# Reading an antibody interface on a spore coat protein

The target is a spore coat protein from Desulfosporosinus, and the sequence here may be just one domain of it. The site is largely helical, with nonpolar side chains interspersed among lysines, serines and a histidine.

Target sequence: MPVPNQSLTPYELVELHELLSMEVMEMKKLRSSSTTLPEGSQLASYIDDVVKTKEQHIGELKQFISSGVLQ

Starting antibody Fv: VH: QVQLVQSGAEVKKPGASVKVSCKASGYTFTGNKMHWVRQAPGQGLEWMGYILPGNSVTKYNEKFKGKATMTSDTSASTAYMELSSLRSDDTAVYYCAREPEDGVSPLDYWGQGTTVTVSS VL: DIVMTQSPSTLSASVGDRVTITCKASQSIDLILAWYQQKPGKAPKLLISDANILESGVPSRFSGSGSGTEFTLTISSLQPDDFATYFCQQYYSYPRTFGQGTKLEIK

Folding the sequences together gives this model.
Amino acid sequence: MPVPNQSLTPYELVELHELLSMEVMEMKKLRSSSTTLPEGSQLASYIDDVVKTKEQHIGELKQFISSGVLQ
Amino acid sequence: QVQLVQSGAEVKKPGASVKVSCKASGYTFTGNKMHWVRQAPGQGLEWMGYILPGNSVTKYNEKFKGKATMTSDTSASTAYMELSSLRSDDTAVYYCAREPEDGVSPLDYWGQGTTVTVSS
Amino acid sequence: DIVMTQSPSTLSASVGDRVTITCKASQSIDLILAWYQQKPGKAPKLLISDANILESGVPSRFSGSGSGTEFTLTISSLQPDDFATYFCQQYYSYPRTFGQGTKLEIK
């Protein structure tokens, strides 16, 4: 079953770039916060995992924006 | 090896327009925001806006809406900024500068600047 | 708009000195601040991103610190090549704004 190919409108592109910026800023804040925690602590490990998940989602959002196609 | 090469200095009369070019090399032109920053003589730096080549998304500093128009030619890896209805207080050095495709980043590579002089 | 205020406006120092330049934001910008160096007739050069991350090729005598509203650029041992004007810039929100600059003069 084919998925329809949709072009993003200029408005949608602006909103998606704003979302990307918010995600990147949140990731940066989490990285900064983790440096104040004991190395190897459970909380530091949890935050590192959250950051890795955000990095993956940021990459997917960037690819979606550059392709202009809804998945 | 990233390089931004801008067009040469311009001398214009009030009321004219000018189009400054910024040719990029050494990286993938599309998907990296191209910003424009001005510096009036003896003054600091002022952010004018950006264009995202490939998708033609633009964002302008409100101060420069109606004054500046940012475009790009992806086949030539070149960004442009046109200034309309020039006045003497548009005299400045205009820089293009790259924001890498990281979502939120500072300007890591800059063009050499284009001096625009507006005199009567 | 977020106003970035630098101090001092001009700083005179000798080779080998430790110098500190301060940048204040009119509201919190977390860590989303850059430092640039500009020499006369040249484009700005990025030194530091995200308040404290040194850009590749920048000498280790440069460092940045701070968060929220107050930030510092430090040169631990001033060299002749460091004579320049320094700008901070927030990129937390649009419009992106620069500090007014700090001119570092070598005695």

Heavy-chain residues carry the prefix H:, light-chain residues carry L:, and residues without a prefix belong to the target. Numbering runs sequentially along each chain. Every mutant is built on and compared with the template, meaning the best design so far. All structures and effects come from computational prediction, and none has been confirmed by experiment.

## The middle of the site, from His17 to Lys28

The first mutant is H:p.Gly103Val + L:p.Asp50Gln. H:Gly103, in CDR-H3, grazes Leu20, Ser21 and Val24, while L:Asp50, in CDR-L2, lies against Lys28 and forms a salt bridge with it. The pair makes predicted binding far weaker, and the starting design remains the template. No reliable pose emerges, so there are no new contacts to read. Valine may crowd a spot that suits glycine, and glutamine lacks the charge to pair with lysine, but this mutant cannot separate the two effects.

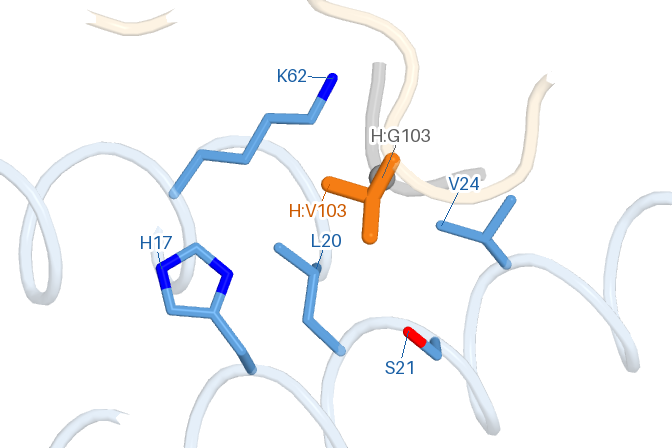
H:p.Gly103Val, with the old residue in gray, the new side chain in orange and target residues including Leu20, Ser21 and Val24 in blue. Here and below, any dashes link polar atoms that lie close in one sampled model; the text follows the consensus of the predictions, so the two can differ.

H:p.Leu52Val shortens a CDR-H2 side chain that rests on His17. The prediction flags little or no effect on affinity, and the template keeps leucine. Valine still reaches His17, which suggests that a smaller aliphatic group covers the ring adequately.

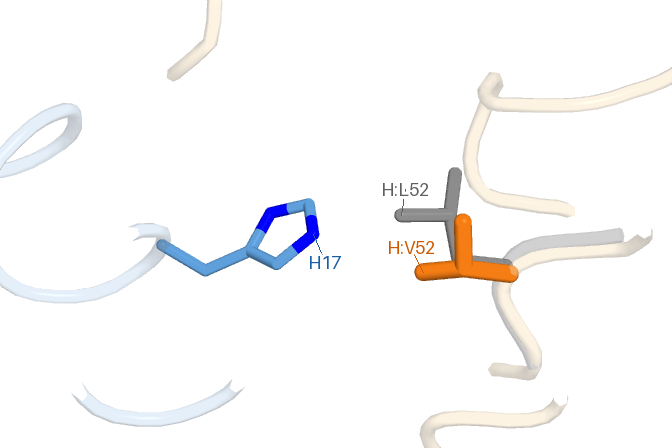
H:p.Leu52Val beside the target's His17.

H:p.Glu101Met replaces a CDR-H3 glutamate linked to Lys62 by a backbone hydrogen bond. This mutant enters as a predicted improvement and becomes the template. The pose shifts, and methionine settles against His17, Lys62, Ile65 and Ser66. H:Asn55 now meets Pro10 and hydrogen-bonds to its backbone, while H:Val57 leaves Leu13. A flexible, uncharged chain probably suits the surface formed by the histidine ring, the isoleucine and the lysine's hydrocarbon stem.

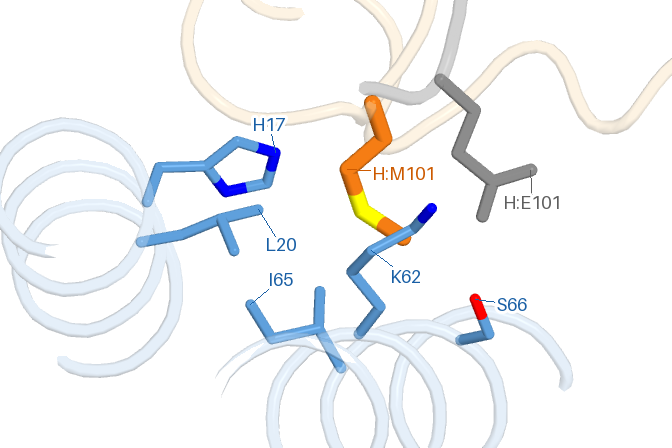
H:p.Glu101Met among the target's His17, Leu20, Lys62, Ile65 and Ser66.

## CDR-H2 and the patch around Leu13

H:p.Leu52Ile + L:p.Leu31Ile changes the branching of two leucines. H:Leu52 touches Leu13 and His17 in this pose, and L:Leu31, in CDR-L1, touches Ser32. The swaps leave modelled binding about the same, and neither is kept. H:Ile52 holds only His17, L:Ile31 just brushes Ser32, and H:Asn55 loses its hydrogen bond to Pro10. L:Ile32 gains contact with Met25, so small gains and losses may cancel.

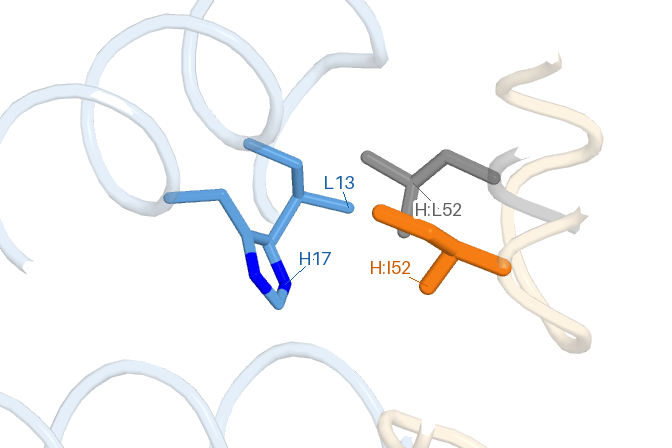
H:p.Leu52Ile beside the target's Leu13 and His17.

H:p.Leu52Ser + H:p.Val57Ile alters the same heavy-chain leucine, over Leu13 and His17, along with a CDR-H2 valine that now sits on Val14. The flag here is a predicted loss of affinity, so the template stands. H:Ile57 keeps Val14, but H:Ser52 finds no lasting partner and H:Asn55 comes away from Pro10. Removing the nonpolar cover from His17 is a plausible cause, although neither swap is tested alone.

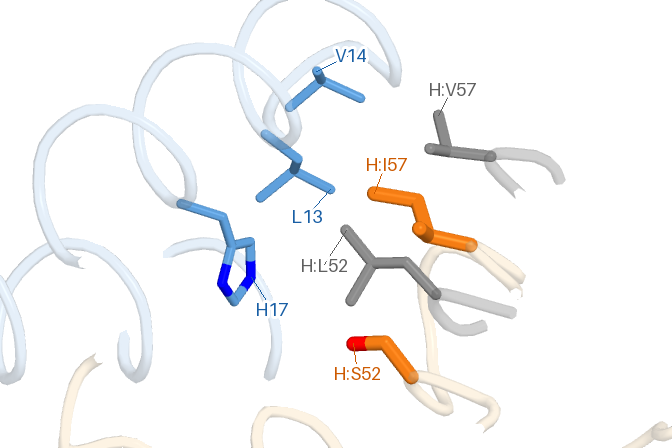
H:p.Leu52Ser + H:p.Val57Ile facing the target's Leu13, Val14 and His17.

## CDR-H1 and CDR-L1 on the flanks

In H:p.Gly31Leu + L:p.Asp30Asn, the outgoing CDR-H1 glycine has a backbone hydrogen bond to His17, and the CDR-L1 aspartate only skims Lys29 and Ser32. The pair registers as a computed improvement on the template, and both swaps are carried forward. H:Leu31 lightly touches Leu13, His17, Ile65 and Ser66, while L:Asn30 rests against Lys29. Elsewhere, H:Asn55 gains Val14, L:Ile32 gains Met25 and H:Met101 loses Ser66. The aspartate's starting salt bridge to Lys29 is already absent before this swap, so giving up the charge may cost little.

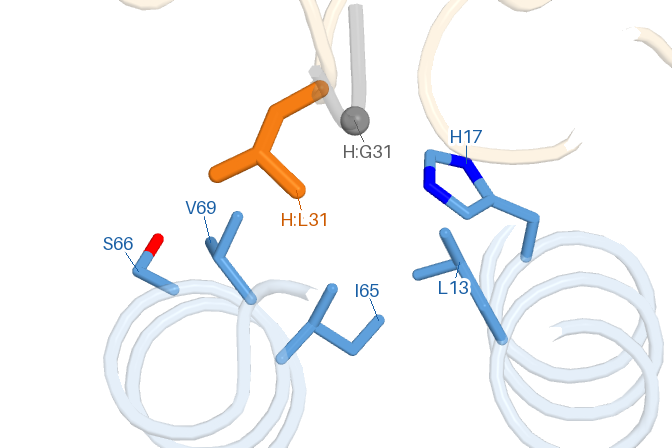
H:p.Gly31Leu near the target's Leu13, His17, Ile65 and Ser66.

H:p.Leu31Gly undoes half of that pair, removing the leucine that brushes Leu13, His17, Ile65 and Ser66. It makes no appreciable difference to predicted binding, and leucine stays in the template. Glycine has only a faint contact with His17, and H:Asn55 loses Val14. Reverting one swap is a way to untangle a double mutant: since the leucine is dispensable here, L:Asn30 probably accounts for most of the preceding gain.

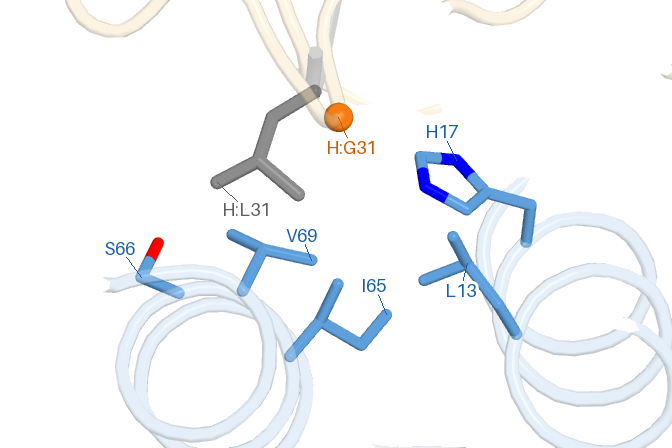
H:p.Leu31Gly near the target's Leu13, His17, Ile65 and Ser66.

H:p.Thr30Ile + L:p.Ile32Tyr changes a CDR-H1 threonine with no consistent target contact and a CDR-L1 isoleucine lying on Met25 and Lys28. The prediction flags a large affinity loss, and both swaps are dropped. The complex cannot be placed with confidence. A tyrosine ring may be too bulky for the space over Met25, though an effect of the heavy-chain swap cannot be excluded.

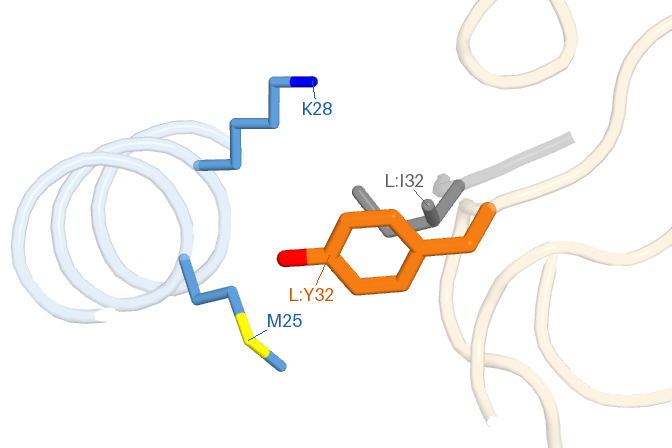
L:p.Ile32Tyr with the target's Met25 and Lys28.

## Around Lys62 and Lys28

H:p.Met101Trp puts a large aromatic ring where methionine contacts His17, Lys62 and Ile65. It enters as a predicted regression from the template, which keeps methionine. Tryptophan retains Lys62 and Ile65 and adds Leu20 and Ser66, but no longer lies on His17. The rigid ring probably follows this surface less well than a flexible chain. Reaching more of the target need not mean fitting it better.

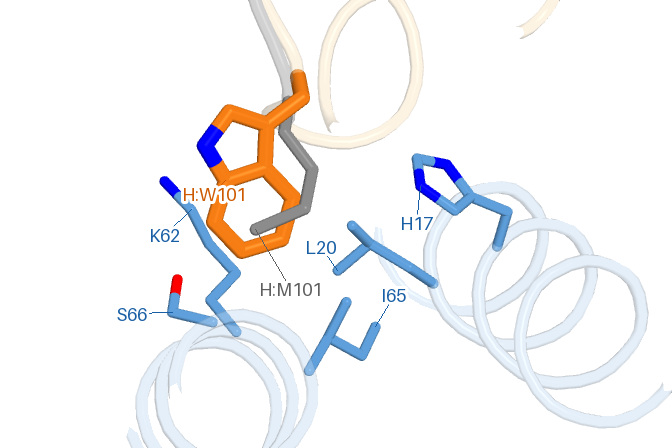
H:p.Met101Trp among the target's His17, Leu20, Lys62, Ile65 and Ser66.

H:p.Asp102Glu + L:p.Ile32Leu combines two conservative swaps. H:Asp102, in CDR-H3, forms a salt bridge with Lys62, and L:Ile32 covers Met25 and Lys28. Together the swaps make modelled binding weaker, and neither is adopted. Glutamate keeps the bridge, lies against Leu20, Val24 and Lys62, and adds a backbone hydrogen bond to Ser21. Leucine keeps both of isoleucine's partners. However, H:Val57 loses Val14, H:Met101 loses His17, and H:Gly103 loses its backbone hydrogen bond to Ser21. The loops may sit less comfortably, but the contacts do not single out a cause.

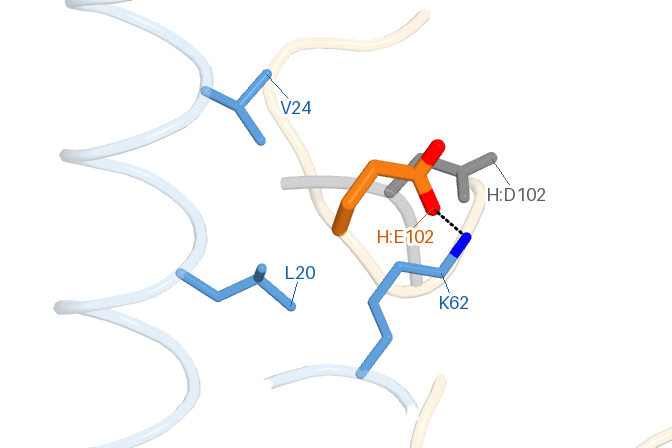
H:p.Asp102Glu with the target's Leu20, Val24 and Lys62.

L:p.Asp50Ser replaces the CDR-L2 aspartate that presses against Lys28 and pairs with its charge. The flag is a large predicted loss of affinity, and aspartate stays. Serine hydrogen-bonds to Lys28, but the salt bridge is gone, as is the backbone hydrogen bond from H:Val104 to the same lysine. The carboxylate probably both balances the lysine's charge and positions it for CDR-H3. Losing that charge could also explain the first mutant, which has glutamine here.

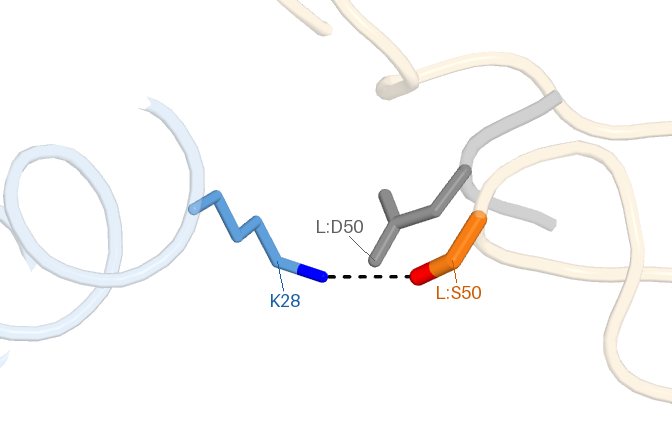
L:p.Asp50Ser beside the target's Lys28.

## The heavy-chain loops, from Pro10 to Val69

H:p.Asn55Ile exchanges a polar CDR-H2 residue, resting on Pro10 and Val14, for a nonpolar one of similar size. It registers as a computed improvement and becomes the template. Isoleucine keeps both contacts and adds Leu13, while L:Tyr92, in CDR-L3, gains a hydrogen bond to Lys29. Pro10, Leu13 and Val14 present a hydrocarbon surface, which likely favors an aliphatic partner over an amide that must shed water to sit there.

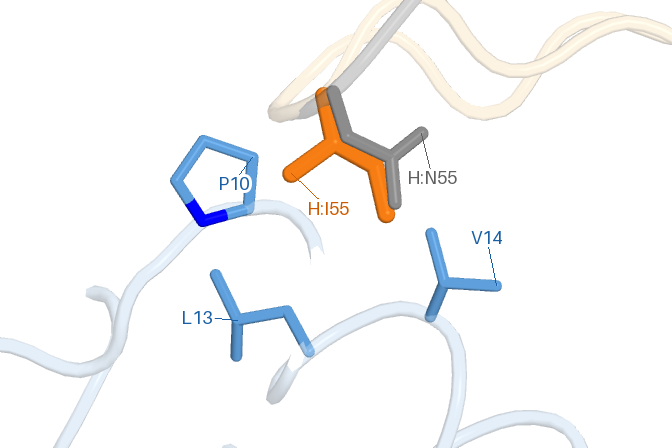
H:p.Asn55Ile facing the target's Pro10, Leu13 and Val14.

H:p.Asp102Gly removes the side chain that forms the salt bridge to Lys62. Predicted binding is about the same, and the template retains aspartate. Glycine merely grazes Leu20, Ser21, Val24 and Lys62. H:Met101 trades His17 for Leu20, and both H:Gly103 and H:Val104 lose their hold on Ser21. This bridge seems to contribute much less than the one to Lys28, though the contacts do not show why.

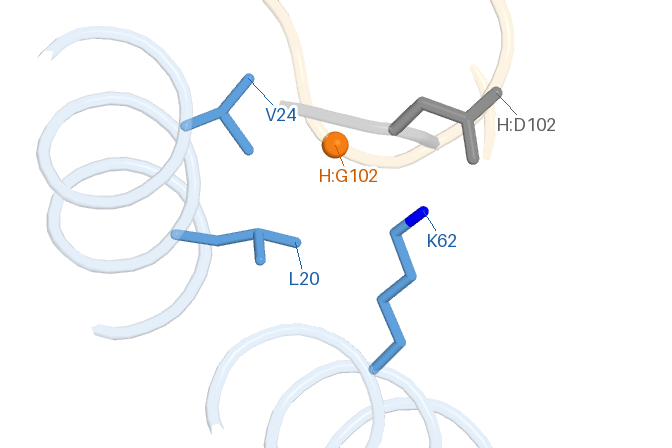
H:p.Asp102Gly with the target's Leu20, Val24 and Lys62.

H:p.Leu31Ile reshapes the CDR-H1 leucine, which in this template lies on Ser66 and Val69. The prediction flags essentially unchanged affinity, so leucine remains. Isoleucine meets the same partners. Together with the glycine mutant, this suggests a tolerant position on the rim of the interface.

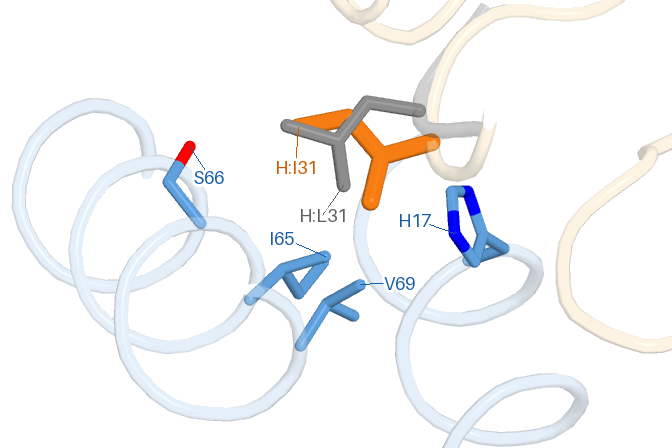
H:p.Leu31Ile near the target's His17, Ile65, Ser66 and Val69.

H:p.Met101Ser puts a small polar residue in place of the methionine spanning His17, Lys62 and Ile65. It enters as a predicted regression and is set aside. Serine keeps only a glancing contact with Lys62, probably because it is too short to cover the patch. With glutamate, tryptophan and serine all ranking below methionine, the position appears to prefer a medium-sized, flexible, nonpolar side chain.

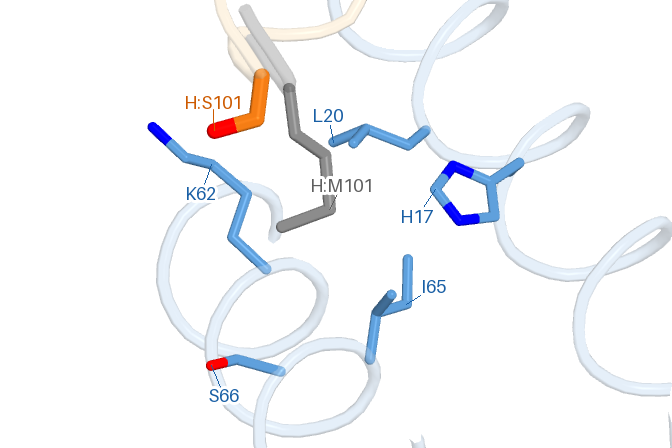
H:p.Met101Ser among the target's His17, Leu20, Lys62, Ile65 and Ser66.

## CDR-L3 and CDR-H2 along the helical face

L:p.Tyr91Asn replaces a CDR-L3 tyrosine that only brushes Met25 and Lys28. The swap makes modelled binding weaker, and tyrosine is kept. Asparagine has no persistent contact with the target, and neighboring L:Tyr92 loses its hydrogen bond to Lys29. The ring may brace the surrounding loops, which would let it matter despite so little direct contact.

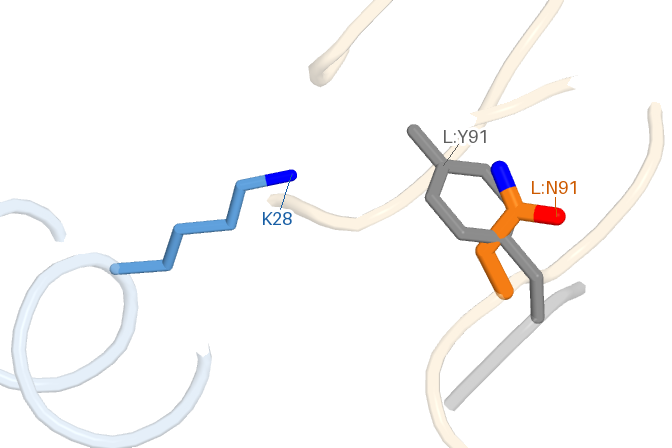
L:p.Tyr91Asn near the target's Lys28.

H:p.Ile55Pro + H:p.Val57Tyr changes two CDR-H2 residues, the isoleucine on Pro10, Leu13 and Val14 and the valine on Val14. The flag is a predicted affinity gain, and both swaps join the template. Each new residue keeps its predecessor's partners, while H:Leu31 loses Val69, so the contacts alone do not explain the gain. Proline may stiffen the loop and tyrosine may cover Val14 more broadly, but neither can be credited separately.

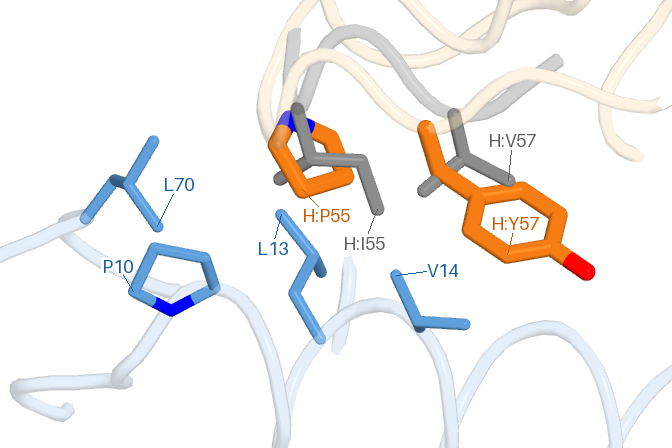
H:p.Ile55Pro + H:p.Val57Tyr with the target's Pro10, Leu13, Val14 and Leu70.

## The interface as a whole

This last template is the best design of the series. Its predicted binding ranks far above that of the start, and its interface is modelled with confidence. It carries H:p.Gly31Leu + H:p.Asn55Pro + H:p.Val57Tyr + H:p.Glu101Met + L:p.Asp30Asn.

Final sequence: VH: QVQLVQSGAEVKKPGASVKVSCKASGYTFTLNKMHWVRQAPGQGLEWMGYILPGPSYTKYNEKFKGKATMTSDTSASTAYMELSSLRSDDTAVYYCAREPMDGVSPLDYWGQGTTVTVSS VL: DIVMTQSPSTLSASVGDRVTITCKASQSINLILAWYQQKPGKAPKLLISDANILESGVPSRFSGSGSGTEFTLTISSLQPDDFATYFCQQYYSYPRTFGQGTKLEIK

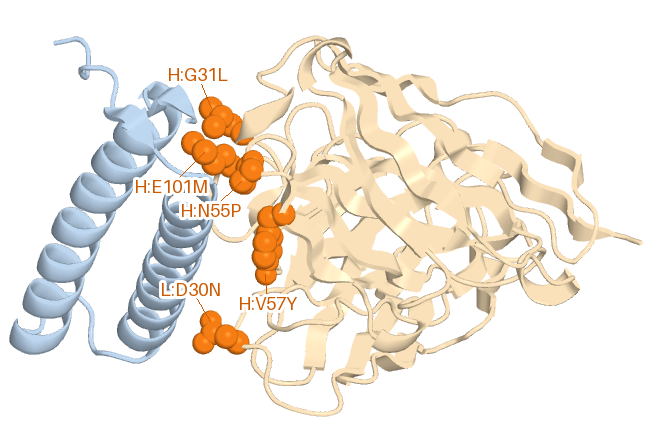
The whole final complex, with the target in pale blue, the binder in pale orange and the side chains that differ from the start as orange spheres.

The predictions favor a binder that combines one well-placed charge with fitted nonpolar contacts. The clearest preferences are for aspartate at L:50 opposite Lys28, a flexible methionine at H:101 across His17, Lys62 and Ile65, and a nonpolar residue at H:55 over Pro10, Leu13 and Val14. Isoleucine serves at H:55, and proline accompanied by tyrosine at H:57 ranks higher still.

Around these, the favored designs keep an aliphatic residue at H:52 on His17, tyrosine at L:91 and, probably to their benefit, a neutral asparagine at L:30 beside Lys29. H:Val104 lies on Ser21, Val24 and Met25, and L:Tyr92 on Met25 and Lys29, although no mutant tests either. H:31 tolerates glycine, leucine or isoleucine, and H:102 can give up its salt bridge at little predicted cost.

The predictions argue against neutralizing L:50, putting a charged, tiny or bulky residue like those tried at H:101, and trading the ring at L:91 for a small amide. On the less certain evidence of double mutants, they also advise caution about enlarging H:Gly103, lengthening H:Asp102, making H:52 small and polar, or reshaping L:Ile32 where it meets Met25 and Lys28.